# Design review: a minibinder for a DUF4429 domain-containing protein

The starting design is a helical minibinder of 92 residues that finds no reliable placement on its target, a DUF4429 domain-containing protein from Erysipelotrichaceae. All structures and binding effects described here are computed, and none has been measured.

Target sequence, possibly one domain of the protein: MFGKKKDKKYIVAGYLVNGIPEKENADLFITLQSDHIEIASNLDFKNKYCISINKITEIKNYSETEIEKIISQSAPGMIFGAATFGILGAMVGGRVKTKEKKTINNFLLIKYDDKEFVMKTTYLPSVNNFINEFFKIKPELNQPKTIEL

Starting binder sequence: MTKEEILEKLMDVFEEAVEEQVDDKKIRKKLADIAEEELEDFLDEFDEDEEITLEESLSLAKSLKPEIKGYFPSDRAIFKVLSQLVVVMQEL

A model of the two together, with the target as the first chain:
């Protein structure tokens, strides 16, 4: 049966930064479904949260290095919206200056309606797989913007 | 993949994740022995063509946690290790 899996699961593990009413740094998983992203924890909270895919306007991974660049350019609120303080807190006030020896810190941002969900992720390959599969479901979001000067 | 190949892959993931959290070589070996036995028992419940669900993966992590908890500095360190096992099991 290991070789007969038909429905591959796309899941990301990590820690809550902002976007649901649960404790800061709660352990959580997000799972990609056909019409929504489910947010759940087996360890820290029992509620389940759903983000309907039709409400999602952006999904993107930000490395800590990219976030530091955005902060230095003085426009983090334009990119991260209401999650800006939570991300800055995780980067400046709560960030250990030691780089994790074998781990690159990454943050997954999901924008839906006028809201943001942000998590710090623990395994970058799963994040890339999740986002690639999401863009198969909603390919219109996988298009670079044309900015007229 | 065979059960042996799956076990080897999961043990590689576990050992790499533990190495990031635990410096003591003797403790890492004990953790590896605990995890290998638990993973072998877990995989014996499945046929090779049987799907391992997210719920089953989380149940394994929940049963493994109390056996390894005392060797880690925090619950956060344990989650970092166990969440990688869960994610890799789902992507097999």
């Amino acid at each position: 049966m290991f070789g007969k899996k038909k429905d591959k699961k796309y899941i990301v593990a990590g820690y809550l930064v902002n976007g649901i009413p649960e404790k800061e740094n709660a352990d959580l998983f997000i799972t990609l479904q056909s019409d929504h992203i489910e947010i759940a924890s087996n360890l820290d909270f029992k509620n389940k949260y759903c983000i309907s895919i039709n409400k999602i306007t952006e999904i993107k991974n930000y490395s800590e290095t990219e976030i530091e660049k955005i902060i230095s350019q003085s426009a983090p609120g334009m990119i991260f919206g209401a999650a800006t303080f939570g991300i800055l807190g995780a980067m400046v006030g709560g960030r250990v200056k030691t780089k994790e020896k074998k781990t690159i810190n990454n943050f997954l941002l999901i924008k839906y309606d006028d809201k943001e969900f942000v998590m710090k992720t623990t395994y970058l390959p799963s994040v890339n797989n999740f986002i690639n599969e999401f863009f198969k479901i909603k390919p219109e979001l996988n298009q670079p913007k044309t900015i007229e000067l | 993949m065979t059960k042996e190949e799956i076990l080897e892959k999961l043990m590689d993931v576990f050992e790499e994740a533990v190495e990031e959290q635990v410096d003591d070589k003797k403790i890492r070996k004990k953790l590896a022995d605990i995890a290998e036995e638990e993973l072998e028992d877990f995989l014996d419940e499945f046929d090779e063509d049987e799907e391992i669900t997210l719920e089953e993966s989380l149940s394994l992590a929940k049963s493994l946690k109390p056996e390894i908890k005392g060797y880690f500095p925090s619950d956060r360190a344990i989650f970092k290790v166990l969440s990688q096992l869960v994610v890799v099991m789902q992507e097999l």

All mutations are in the binder. Each mutant is built on the running best and compared with it.

## 1. I52T+S83Q

I52 lies in a loop and S83 in helix 4, and neither has contacts that can be assigned. The mutant underperforms the starting design in silico. Its placement is also uncertain, so contacts cannot explain the loss, and both mutations are dropped.

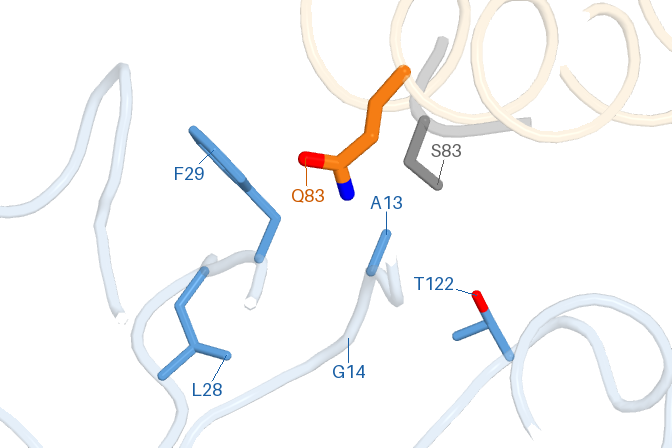
S83Q near target A13, F29 and T122, with the old side chain in gray, the new one in orange and target residues in blue. In every panel, a dashed line is a polar contact in that particular model; the text counts only contacts that most of the models share.

## 2. F79A

This mutation strips an aromatic ring, with no established partner, from helix 4. Predicted affinity is lower. The complex remains unresolved, leaving open whether the ring serves the interface or the binder's own fold. F79 stays.

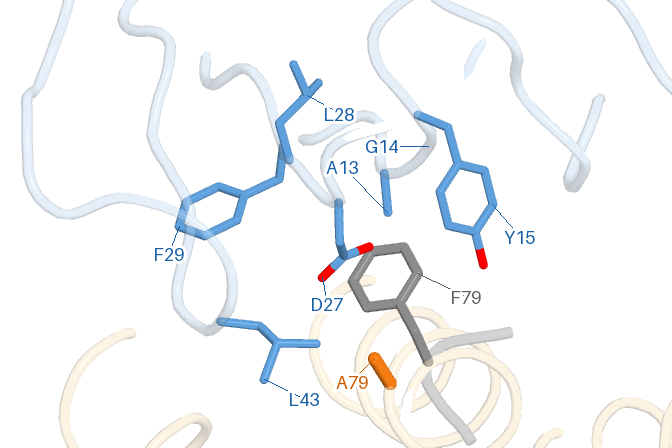
F79A with target Y15, D27, F29 and L43.

## 3. Q84R

Q84, another helix 4 residue without defined contacts, becomes a longer, positively charged arginine. The modelled interface improves greatly. The binder now takes a credible position, with R84 against target Y123. Arginine's flat guanidinium group suits aromatic rings and may help anchor the helix. This mutant becomes the running best.

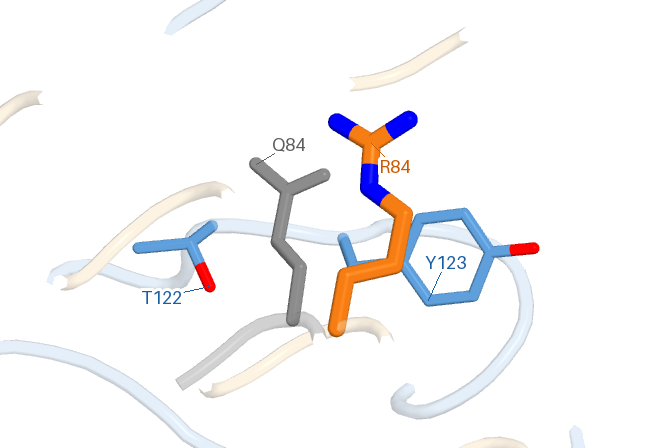
Q84R beside target T122 and Y123.

## 4. K80H

K80, one turn away on helix 4, rests against target Y15. With histidine in its place, predicted affinity is much higher, and K80H is carried forward.

H80 meets target T122 and the binder shifts. Helix 3 gains contacts with a target loop: binder L54 and L58 reach target F45, and binder A61 reaches target L43. This hydrophobic packing probably outweighs the loss of binder F79's contact with target G14 and binder Q90's backbone hydrogen bond to target K9.

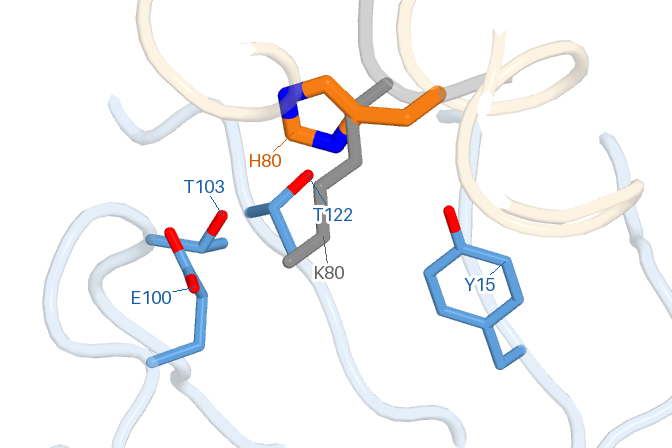
K80H with target Y15, E100, T103 and T122.

## 5. R76Q+F79R

Both positions are on helix 4. R76 touches target Y15 and N25, hydrogen-bonds to the latter's backbone and forms a salt bridge with target D27. F79 nestles among target A13, Y15, D27, F29, N42 and L43.

The modelled interface deteriorates sharply. Q76 keeps only target Y15, while R79 touches target L43 and pairs with target D44. Helix 3 loses target F45. A charged side chain is probably a poor substitute for the ring in this largely nonpolar site, though the two mutations are not separated here.

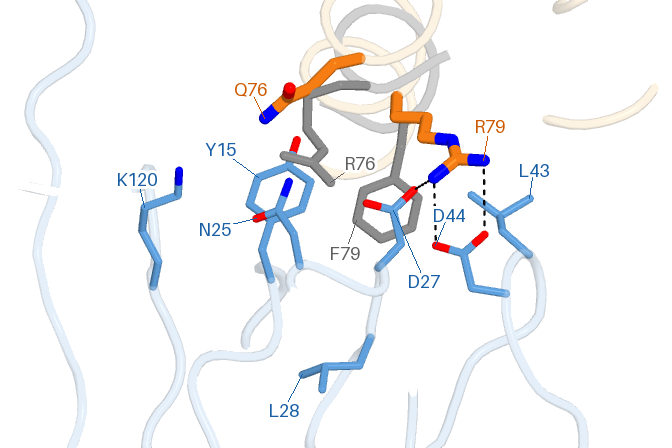
R76Q+F79R among target Y15, N25, D27, L43 and D44.

## 6. L58K+F79L

L58 on helix 3 lies against target F29, L43 and F45, next to the broad site occupied by binder F79. The pair underperforms badly in silico. The binder shifts, K58 only grazes target N42, and L79 retains just target D27 and L43. Charge on a hydrophobic patch, a smaller side chain at 79, or both could be responsible.

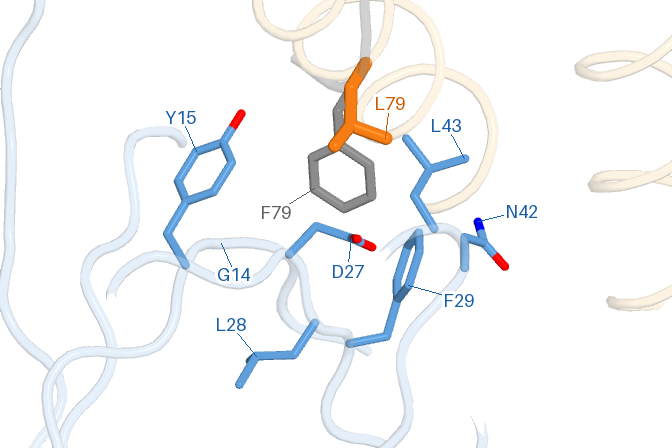
F79L with target Y15, D27, F29 and L43.

## 7. E20D

E20 on helix 1 brushes target K102 and T103, and aspartate shortens it by one carbon. Predicted affinity is essentially unchanged. D20 has no lasting partner, and binder H80 loses its packing against target T122. Position 20 appears peripheral, and the running best keeps glutamate.

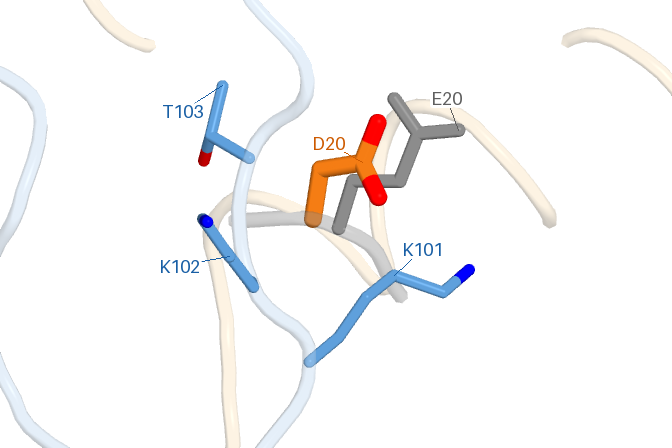
E20D near target K101, K102 and T103.

## 8. L58M+V87Y

Flexible methionine replaces L58, which contacts target F29, L43 and F45. Tyrosine replaces V87, which meets target I11 from helix 4. Predicted affinity is far lower, and the binder no longer docks reliably. Tyrosine may be too bulky for the valine's space, but methionine could also contribute.

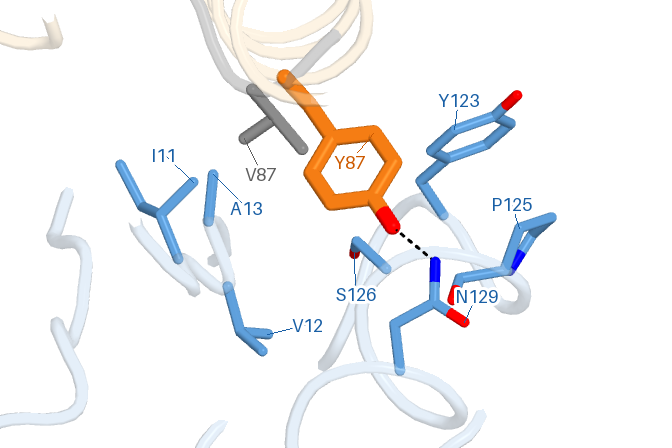
V87Y with target I11, Y123, S126 and N129.

## 9. E20W+S83K

E20 skims target K102 and T103, while S83 sits against target F29. Enlarging both gives a mutant that underperforms severely in silico. No trustworthy placement remains to show why. Crowding a long, charged lysine against the target's ring is one plausible cause, although tryptophan cannot be excluded.

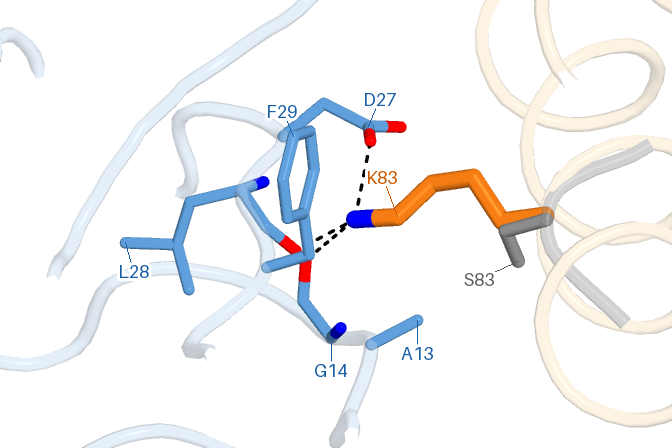
S83K near target A13, D27 and F29.

## 10. V88Y+E91Q

Near the end of helix 4, V88 contacts target Y123, and E91 touches target S126 and hydrogen-bonds to target N129. The mutant performs about equally in silico and is not retained. Y88 makes only glancing contact with the same tyrosine, while Q91 preserves the hydrogen bond, which apparently needs no negative charge.

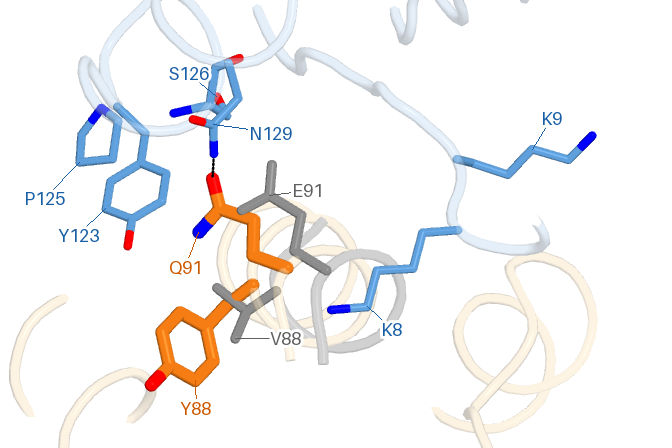
V88Y+E91Q with target Y123, S126 and N129.

## 11. R76E+L82F

This mutant reverses the charge of R76, which engages target Y15, N25 and D27, and enlarges L82, which leans on target L43 from helix 4. The modelled interface deteriorates markedly.

E76 stays on target Y15, adding a backbone hydrogen bond, and forms a salt bridge with target K120. F82 has no stable contact, and helix 3 loses target F45. An acid near target D27 or an ill-fitting ring at 82 could each disturb the packing.

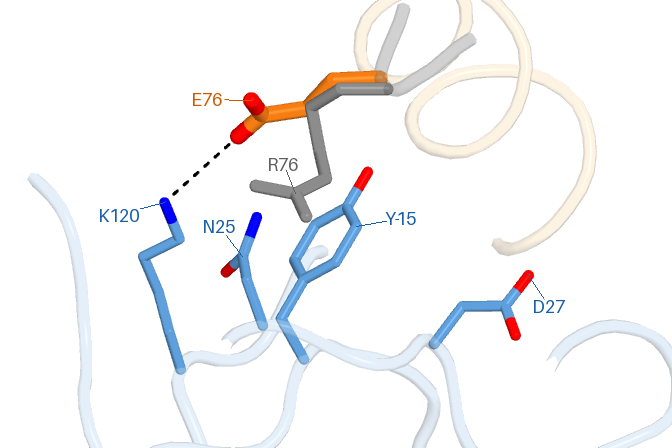
R76E among target Y15, N25, D27 and K120.

## 12. A61Q+R84E

A61 on helix 3 fits against target L43. R84 lies along target Y123 and hydrogen-bonds to the backbone of target T122. Predicted affinity is much lower for this pair.

The binder moves, and Q61 hydrogen-bonds to target N42. E84 still touches the tyrosine but cannot donate arginine's hydrogen bond. Helix 3 loses target F45 and the salt bridge from binder K62 to target D44. Whichever mutation drives the shift, the new polar contacts do not seem to compensate.

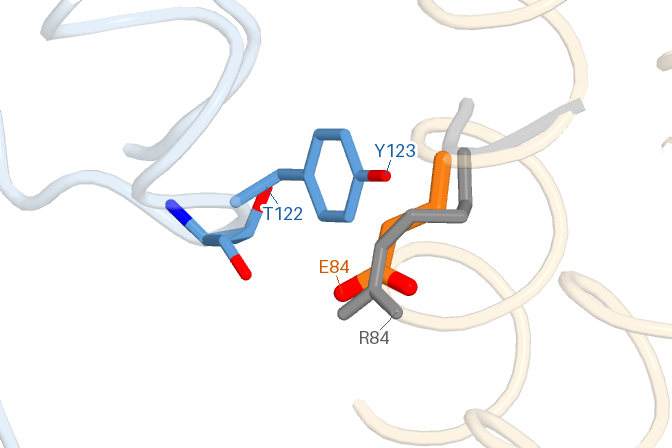
R84E beside target T122 and Y123.

## 13. V87A

Alanine removes two methyl groups from V87, the partner of target I11. This single mutant underperforms by a wide margin in silico. A87 scarcely reaches target I11 and S126. Farther away, binder A61 and L82 both lose target L43. Valine probably fills a closely sized space that helps seat the whole binder, consistent with the result for the mutant containing V87Y.

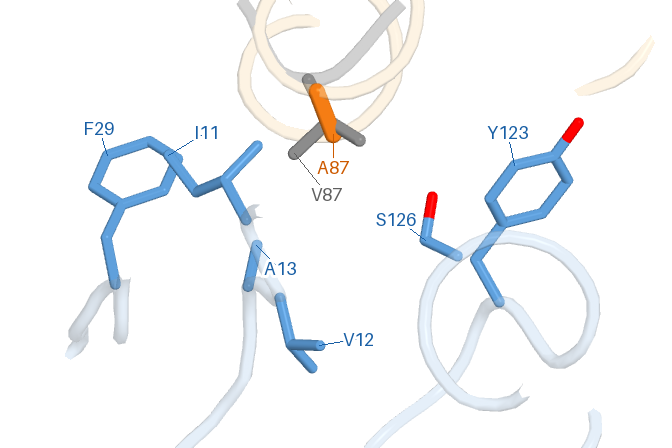
V87A with target I11, F29, Y123 and S126.

## 14. G70K+R76Q

G70 on helix 3 has no persistent target contact, while R76 engages target Y15 and N25 and pairs with target D27. The mutant outperforms the running best in silico and replaces it.

Q76 gives up the salt bridge but still lies against target Y15 and bonds to the backbone of target N25, and it adds a backbone hydrogen bond to that tyrosine. K70 finds no steady partner, though lysine may stabilize a helix better than glycine. Either mutation could supply the gain. The result also points to F79R as the likelier liability in mutant 5.

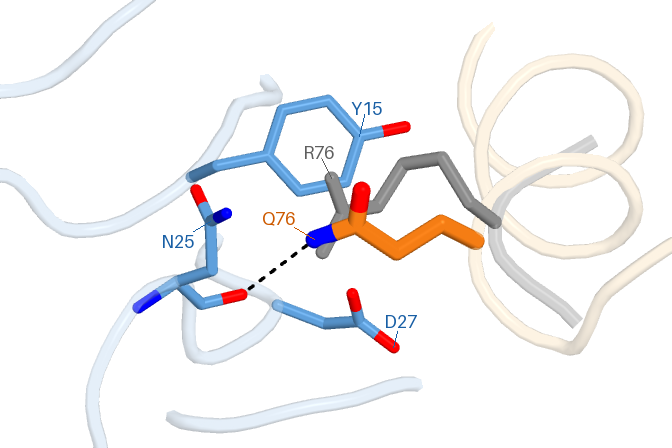
R76Q with target Y15, N25 and D27.

## 15. L58Y+Q76N

L58, against target F29, L43 and F45, becomes aromatic, and Q76, against target Y15 and N25, becomes a shorter amide. The modelled interface holds roughly level, so the running best stands.

Y58 exchanges target L43 for target I11, and N76 adds hydrogen bonds to target N25 and D27. Losses elsewhere may offset these gains: binder L54, K62 and F79 part from target F45, D44 and L43, respectively.

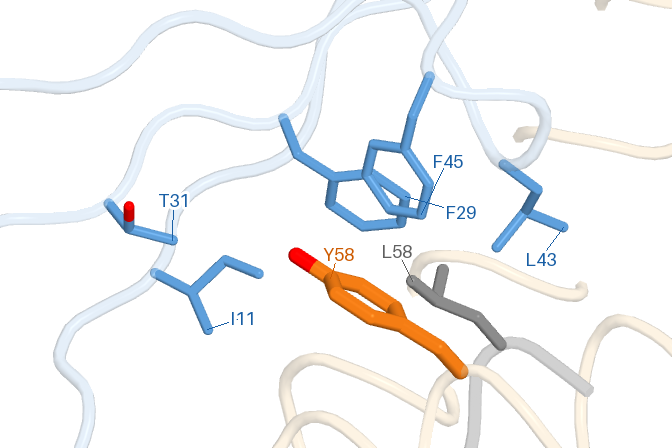
L58Y among target I11, F29, T31, L43 and F45.

## The final design

The best design overall is mutant 14, which carries G70K+R76Q+K80H+Q84R. Its interface is modelled with confidence, and its predicted affinity is far higher than the starting design's.

Final binder sequence: MTKEEILEKLMDVFEEAVEEQVDDKKIRKKLADIAEEELEDFLDEFDEDEEITLEESLSLAKSLKPEIKKYFPSDQAIFHVLSRLVVVMQEL

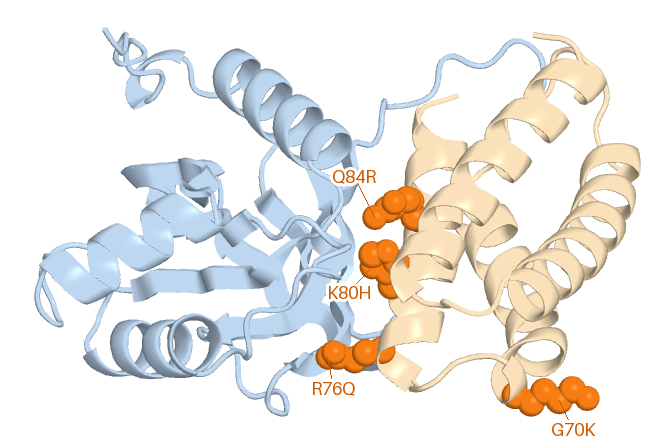
The final complex, with the target in pale blue, the binder in pale orange and side chains that differ from the start as orange spheres.

## What this target wants from a binder

The predictions favor helix 4 lying across the target's strands, with helix 3 covering the target loop that bears L43 and F45. The center is largely hydrophobic. Binder position 79 favors phenylalanine, which spans strand and loop residues, and position 87 favors valine against target I11. Binder L54, L58, A61 and L82 pack around the loop, while binder S83 and V86 cover target F29. Tyrosine is tolerated at 58, at least alongside Q76N.

The two large gains come from histidine at binder position 80 and arginine at 84, which combine packing and hydrogen bonding at target T122 and Y123. A neutral amide serves at binder position 76, where the salt bridge appears dispensable. The tested changes E20D and V88Y+E91Q make little difference.

The predictions most directly disfavor shrinking binder F79 or V87 to alanine. Paired mutations suggest, less firmly, avoiding positive charge at binder positions 58 and 79, acids at 76 and 84, and extra bulk at 61, 82, 83 and 87. Several mutants gain salt bridges yet have much lower predicted affinity, so preserving the close hydrophobic fit takes priority.